Q: What chemical problem does a nanobody face at this site on the Hpt domain-containing protein from Eubacteriales?

A: The mostly helical surface mixes oily side chains with charged and polar ones. A binder has to cover the first kind without leaving the second buried and unpaired. All structures and binding changes here come from a computational model assessing predicted interfaces, not from measurement.

Q: The target sequence is: MEFKEVIGHINLDENAVLERFSGNRALMERFIRKFPEDKTYMELCAAVDANDAEEILRAAHTLKGVTANLGLQMLYADCSKMVEDLRADRDQAVQENFARISKEYQSVVGWLSRLG

The starting nanobody is: QVQLQESGGGLVQAGGSLRLSCAASGSIADFFAVGWYRQAPGKQRELVAAIFINGFIFYANSVKGRFTISRDNAANTVYLQMNSLKPEDTAVYYCNVLGLDDPPENYRYWGQGTQVTVSS

The two are predicted to dock like this:
């Protein structure tokens, strides 16, 4: 699948992301292709499994920042909600927030796996 | 709010070496990317090298094999080792950080630049 077709399915804001890479499209594409290899999501999974609220916040905040910089808008919004709820001491929302993050992450990774 | 201070620029003969440093005031706990840009007179600013949060390192083709970017986490400092310098490397070199906090419009931080001049 072509790069433009794939990023259309994951609602990636290509122009905003390209600016972060100073107009270097090849670098931008290489970095987006490597997102499924980013360990931050697995760190979040482990933290949720351990019920470690402090580590959940750290990993979710990191994933929020990574997704913001890569223009992964829906995943960014899901991570933002997790961070917001944890900072407001709404720890009981973690499982609902993680379910949304996990679903969106799997969708993004599924689409990115279709790149040629 | 992060402030960046570059140092290590100067005048060097072709074939020589310089090491640029970029120290952050305040803590950079997390970053998406940190790197070095350069701008020669009459040219657009170009990315020279960057370290990304996932450990990926980028080099522009014009500097591969000659420049090495590195980071000292304890010192909150990023370095650019520049070897085998050429006159075409003459430029103002800028440190740049992309942070992880809040929406993208205000996460890019620049230093004031340091001049590198390579004489033949």
């Amino acid at each position: 699948m072509e790069f433009k077709e794939v990023i259309g399915h994951i609602n990636l804001d290509e122009n905003a992301v390209l600016e972060r890479f100073s107009g270097n499209r090849a670098l931008m594409e290489r970095f987006i292709r490597k997102f499924p290899e980013d360990k931050t999501y697995m760190e979040l999974c482990a933290a949720v499994d351990a019920n470690d609220a402090e580590e959940i916040l750290r990993a979710a905040h990191t994933l929020k920042g990574v997704t913001a910089n890569l223009g992964l808008q829906m995943l960014y919004a899901d991570c933002s909600k997790m961070v917001e709820d944890l900072r407001a001491d709404r720890d009981q929302a973690v499982q609902e927030n993680f379910a949304r993050i996990s679903k969106e992450y799997q969708s993004v990774v599924g689409w990115l796996s279709r790149l040629g | 709010q992060v402030q960046l201070q570059e140092s290590g620029g100067g005048l060097v003969q072709a074939g020589g070496s310089l090491r640029l440093s970029c120290a952050a005031s305040g803590s950079i706990a997390d970053f998406f990317a940190v790197g070095w840009y350069r701008q020669a007179p009459g040219k657009q600013r170009e990315l020279v090298a960057a370290i990304f949060i996932n450990g990926f390192i980028f080099y522009a083709n014009s500097v591969k094999g000659r420049f090495t970017i590195s980071r000292d986490n304890a010192a909150n400092t990023v370095y650019l080792q520049m070897n085998s310098l050429k006159p075409e490397d003459t430029a103002v070199y800028y440190c740049n950080v992309l942070g992880l906090d809040d929406p993208p419009e205000n996460y890019r931080y620049w230093g004031q630049g340091t001049q590198v001049t390579v004489s033949s």

With each chain numbered sequentially, how do they meet?

A: The binder's CDR1 and CDR2 loops cover a hydrophobic patch around target F21, L27 and F31. CDR3 runs past target E19, R20, H61 and N69. Each step is compared with the parent sequence, the best design so far.

Q: What does the binder mutation D101T do in CDR3?

A: It is predicted to be tolerated, with no real change. The aspartate's hydrogen bond to target H61 goes, and threonine finds no lasting partner, while binder Y107 gains contact with target E19 and R20. The parent sequence stays.

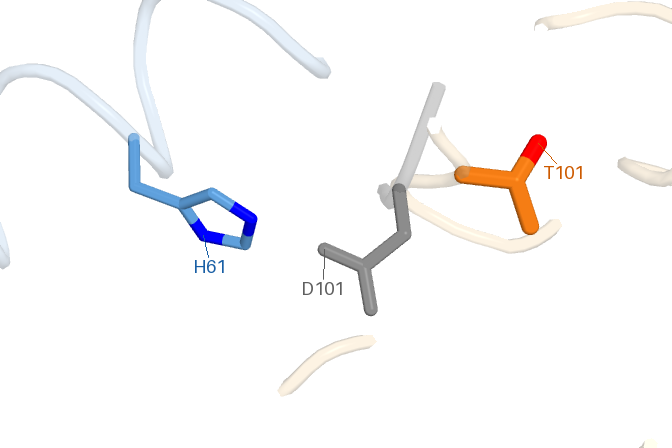
D101T beside target H61, with the old side chain gray, the new one orange and target residues blue. Only one of the repeated predictions is pictured each time, with dashes for its possible hydrogen bonds; the text goes by what most predictions agree on, which may be fewer bonds.

Q: And D101F?

A: The predicted effect is again neutral, so it is not kept. Phenylalanine also loses target H61, and binder Y107 touches target R20. With such different replacements accepted, that hydrogen bond seems dispensable.

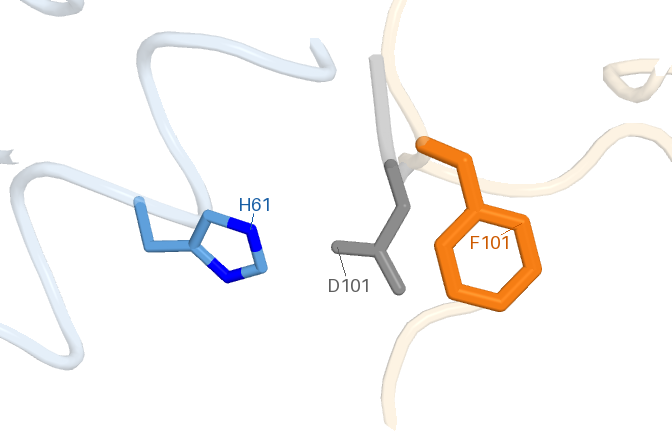
D101F near target H61.

Q: What about L100P, next door?

A: It is predicted to leave stability about the same and is set aside. Leucine lies against target T62 and G65, whereas proline touches H61. New hydrogen bonds, from binder D30 to target T62 and binder Y107 to target E19, may offset the lost packing.

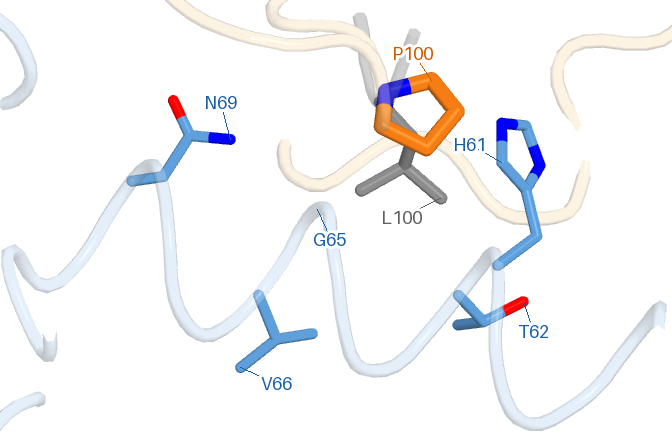
L100P with target H61, T62, G65, V66 and N69.

Q: How do F52L and I53P fare together in CDR2?

A: The pair is predicted to destabilize the complex and is dropped. Binder F52 spans target F21, L27 and F31; leucine keeps only F31 and adds N69. Proline retains isoleucine's contact with target V66 and adds G65. The nanobody shifts, and binder F32 and N54 lose target F31. Poorer coverage of the oily patch is a plausible cause, though the mutations cannot be separated.

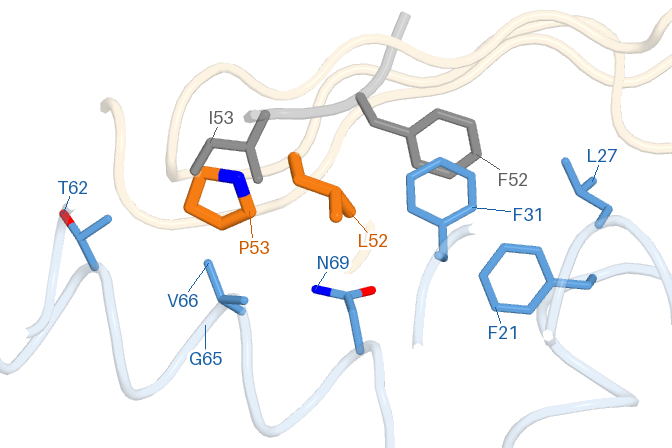
F52L and I53P with target F21, L27, F31, T62, G65, V66 and N69.

Q: What about F56H in CDR2 with P104F in CDR3?

A: Together they are predicted to stabilize the complex, and they enter the parent sequence. Histidine touches target L27, giving up phenylalanine's contacts with R30, F31 and K34. Position 104 trades target R20 for Y76, a suitable partner for an aromatic ring, and binder Y107 settles against target E19 and R20. Neither mutation can be credited alone.

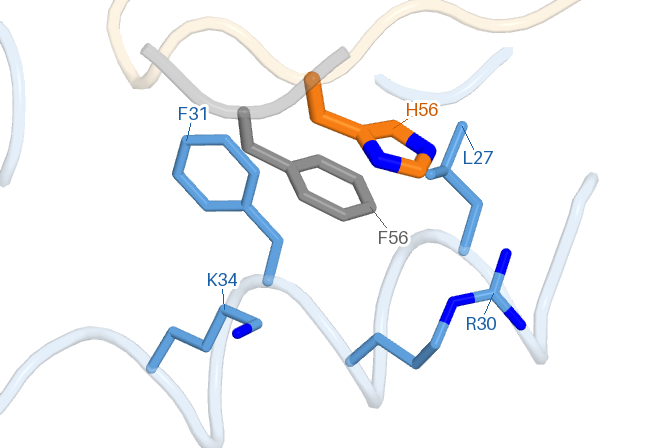
F56H with target L27, R30, F31 and K34.

Q: What does D101E do in CDR3?

A: It is predicted to be tolerated without benefit, so aspartate stays. The longer glutamate preserves the hydrogen bond to target H61 and adds a salt bridge to R87. Exposed charge pairs often gain little, because water already satisfies both partners.

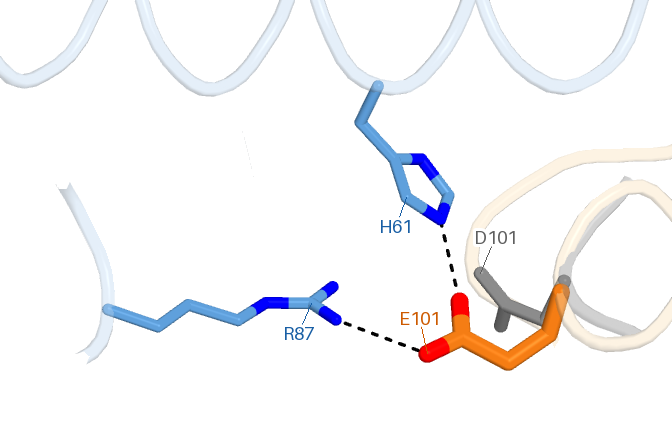
D101E with target H61 and R87.

Q: And N54E in CDR2 with Y107R in CDR3?

A: This step is predicted to be severely damaging and is discarded. In the parent sequence, N54 touches target F31, while Y107 hydrogen-bonds to target E19 and lies along R20. The variant has no reliable modelled arrangement. Glutamate beside an oily ring, or arginine beside another arginine, could be responsible.

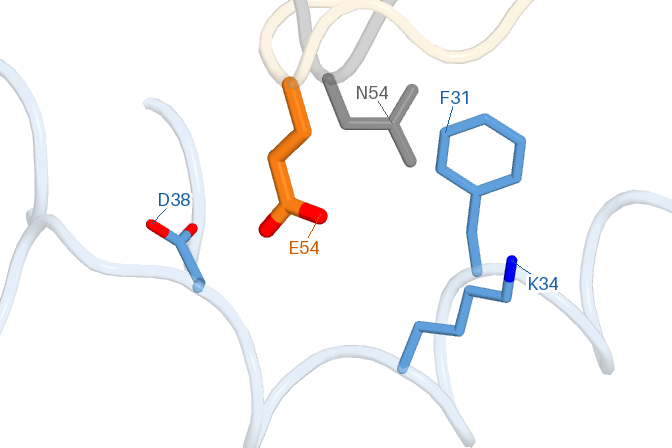
N54E with target F31, K34 and D38.

Q: What follows from F52S in CDR2 with L100V in CDR3?

A: Strong destabilization is predicted, and neither is kept. Both side chains shrink: F52 covers target F21, L27 and F31, and L100 meets G65. The model cannot place the variant with confidence. Losing the ring is a reasonable suspect, since both steps that replace F52 fare poorly, but each includes another mutation.

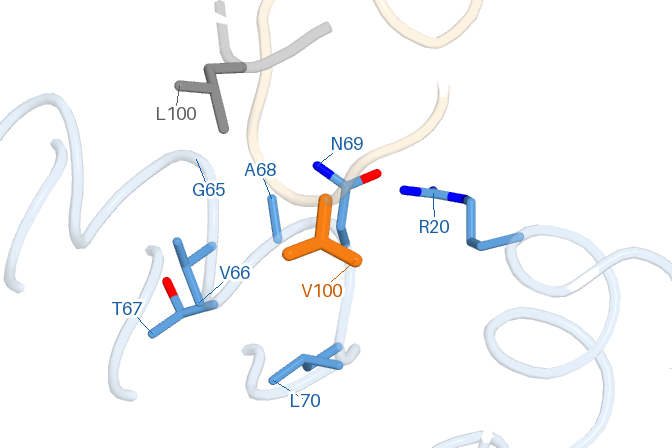
L100V, overlaid on the parent sequence's pose, with target R20, G65, V66, T67, A68, N69 and L70.

Q: What does Y107F do in CDR3?

A: It is predicted to destabilize the complex sharply, so tyrosine stays. Phenylalanine still rests against target R20 but loses both the hydrogen bond and the packing with E19. The residues differ only by a hydroxyl, which suggests that this group anchors the ring to the target's glutamate.

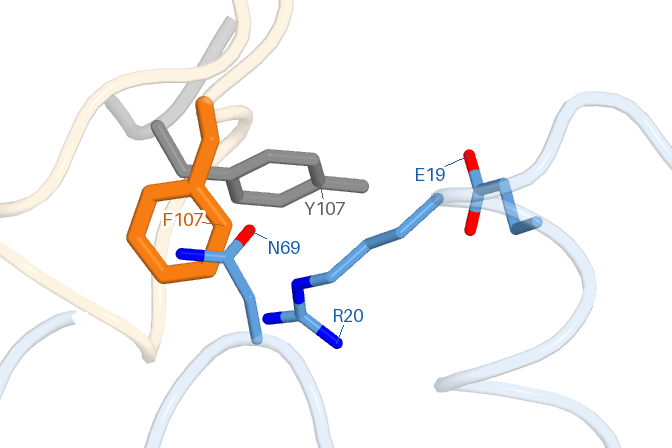
Y107F with target E19, R20 and N69.

Q: And F32L in CDR1?

A: The mutation is predicted to be highly damaging and is left behind. Binder F32 nestles among target F21, F31, V66, N69 and L70, while the leucine variant has no trustworthy placement. Leucine is hydrophobic too, so the ring's size and flat shape probably matter.

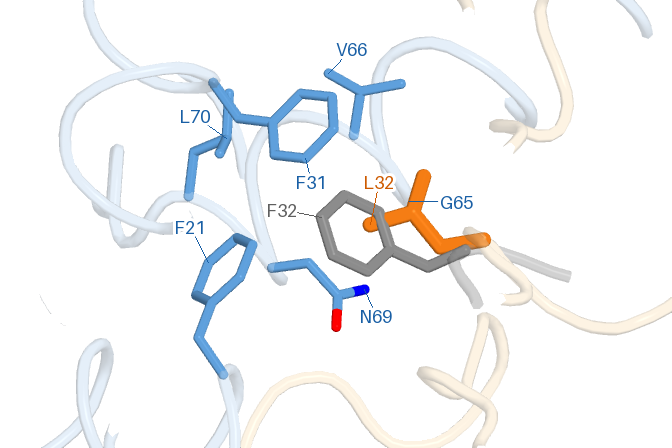
F32L with target F21, F31, G65, V66, N69 and L70.

Q: How does R108G fare in CDR3?

A: It is predicted to destabilize the complex greatly, and arginine remains. Binder R108 holds target E19 through a salt bridge and a hydrogen bond to its backbone. Glycine can offer neither and may loosen the loop, although the variant's position is too uncertain to confirm this.

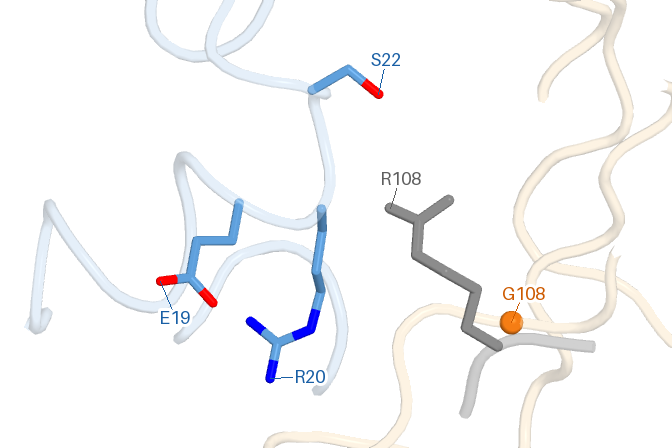
R108G with target E19, R20 and S22.

Q: What about L98I, also in CDR3?

A: This one is predicted to be advantageous and joins the parent sequence. Both isomers touch target R20, but binder Y107 now gains a hydrogen bond to that arginine. Isoleucine branches closer to the backbone and may steady the loop, an indirect effect that its own contacts do not establish.

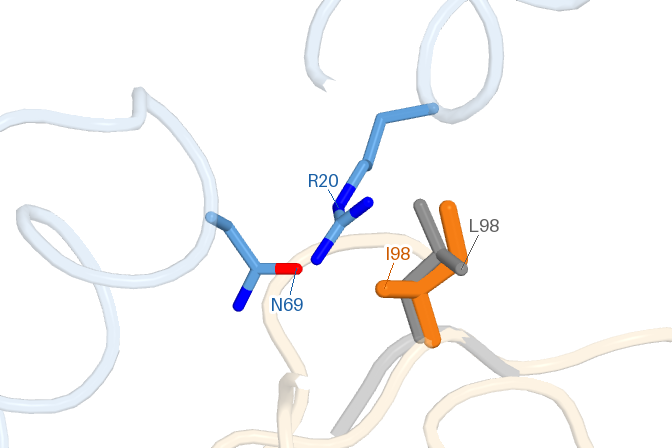
L98I with target R20 and N69.

Q: What does Y107S do?

A: Severe damage to the complex is predicted, and the mutation is dropped. Tyrosine hydrogen-bonds to and lies against target E19 and R20, while serine holds neither. Binder L47, G99 and F104 also lose their contacts with target S22, N69 and A68, respectively. A hydroxyl apparently needs the ring to carry it within reach.

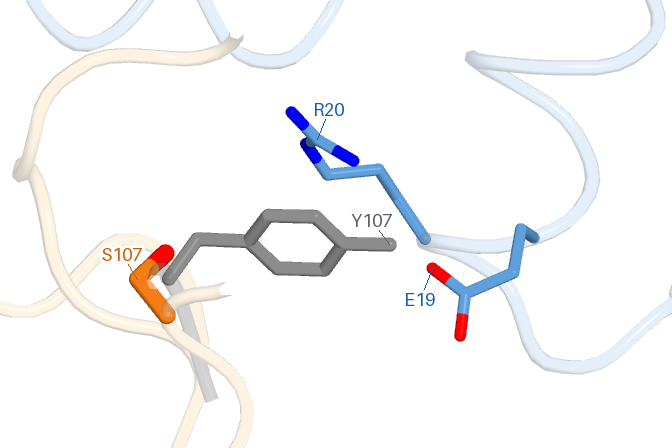
Y107S with target E19 and R20.

Q: And F32M in CDR1?

A: It is predicted to be very damaging, so phenylalanine stays. That ring now touches target R20, F21, F31, N69 and L70, and with methionine no convincing complex emerges. A flexible chain seems no better than leucine at replacing an aromatic face.

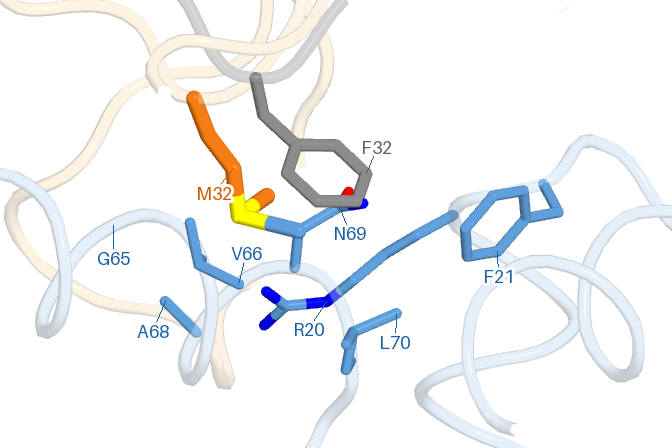
F32M with target R20, F21, G65, V66, A68, N69 and L70.

Q: What happens with Y107M in CDR3?

A: The complex is predicted to be greatly destabilized, and the parent sequence stands. The variant's docking is uncertain, but methionine lacks both the ring and the hydroxyl that tyrosine presents to target E19 and R20. Every replacement here is consistent with a need for both.

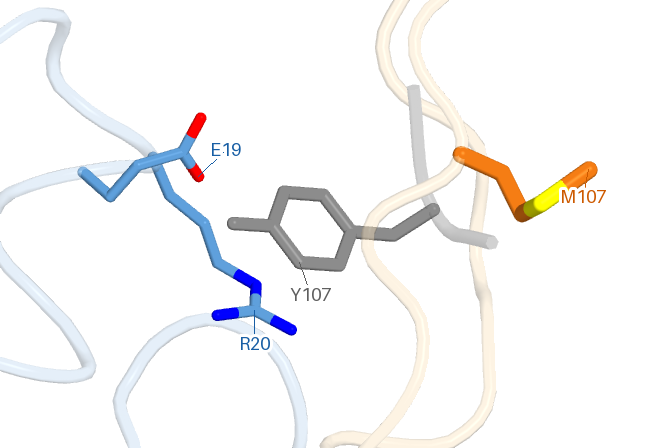
Y107M with target E19 and R20.

Q: How about H56M in CDR2?

A: It is predicted to stabilize the complex and is carried forward. Histidine only grazes target L27 and R30. Methionine lies against both and reaches F31 and K34, while the backbone of binder I57 gains a hydrogen bond to target R30. A flexible nonpolar chain plausibly suits the oily residues and the hydrocarbon stems of arginine and lysine. The original phenylalanine covered much the same surface, and the two are never compared alone.

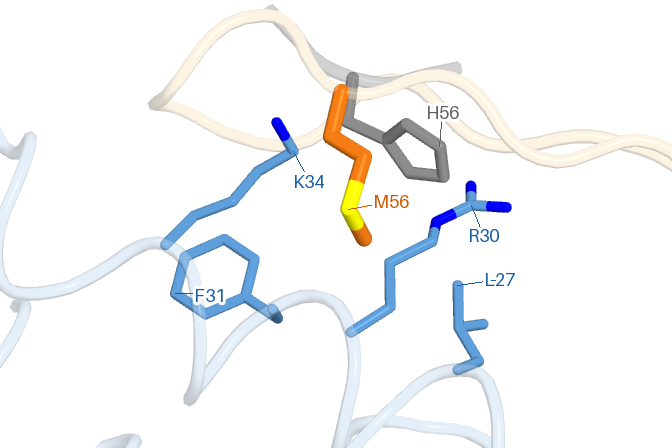
H56M with target L27, R30, F31 and K34.

Q: What does F32L do in this parent sequence?

A: Once more it is predicted to be highly damaging and is not kept. Phenylalanine's seat among target R20, F21, F31, N69 and L70 gives way to no dependable binding geometry. The gains elsewhere apparently cannot make up for the ring.

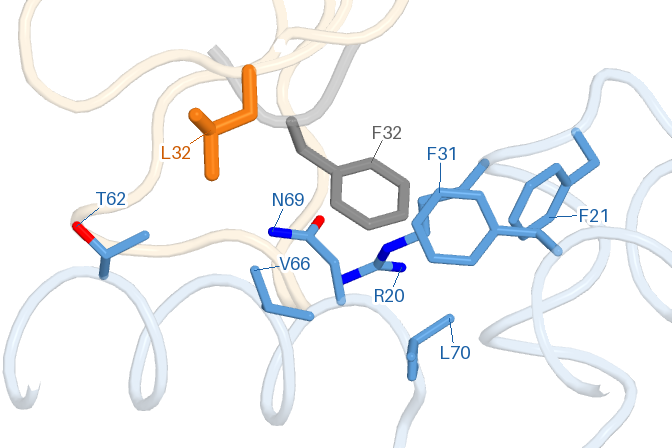
F32L, overlaid on the parent sequence's pose, with target R20, F21, F31, T62, V66, N69 and L70.

Q: Which design comes out best overall?

A: The one carrying F56M, L98I and P104F relative to the start. It is predicted to form a far more stable complex, with a confidently modelled interface.

Its sequence is: QVQLQESGGGLVQAGGSLRLSCAASGSIADFFAVGWYRQAPGKQRELVAAIFINGMIFYANSVKGRFTISRDNAANTVYLQMNSLKPEDTAVYYCNVIGLDDPFENYRYWGQGTQVTVSS

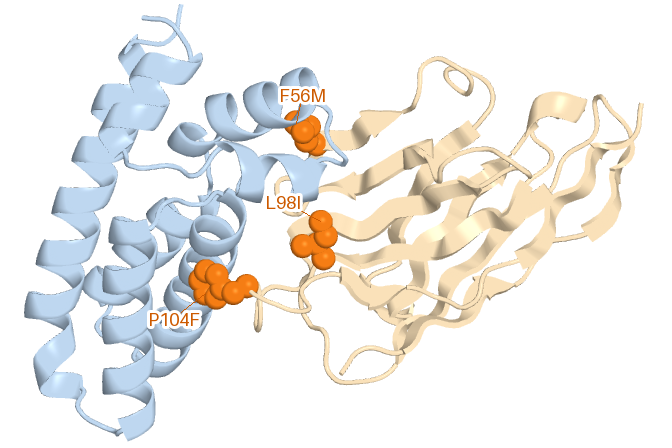
The final complex, with the target pale blue, the binder pale orange and side chains that differ from the start as orange spheres.

Q: What does this target want from a binder?

A: The predictions favor hydrophobic cover for target F21, L27 and F31, alongside a polar grip on target E19 and R20. On the binder, that means phenylalanine at 32, probably also at 52, and methionine over histidine at 56. In CDR3 they favor tyrosine at 107 for its ring and hydroxyl, arginine at 108 and isoleucine at 98. Phenylalanine at 104, against target Y76, is supported only as part of a pair.

Binder position 101 accepts varied side chains, and 100 accepts proline, without predicted gain. The changes to avoid are swapping F32 for an aliphatic residue, removing either the ring or the hydroxyl of Y107, and stripping away the side chain of R108.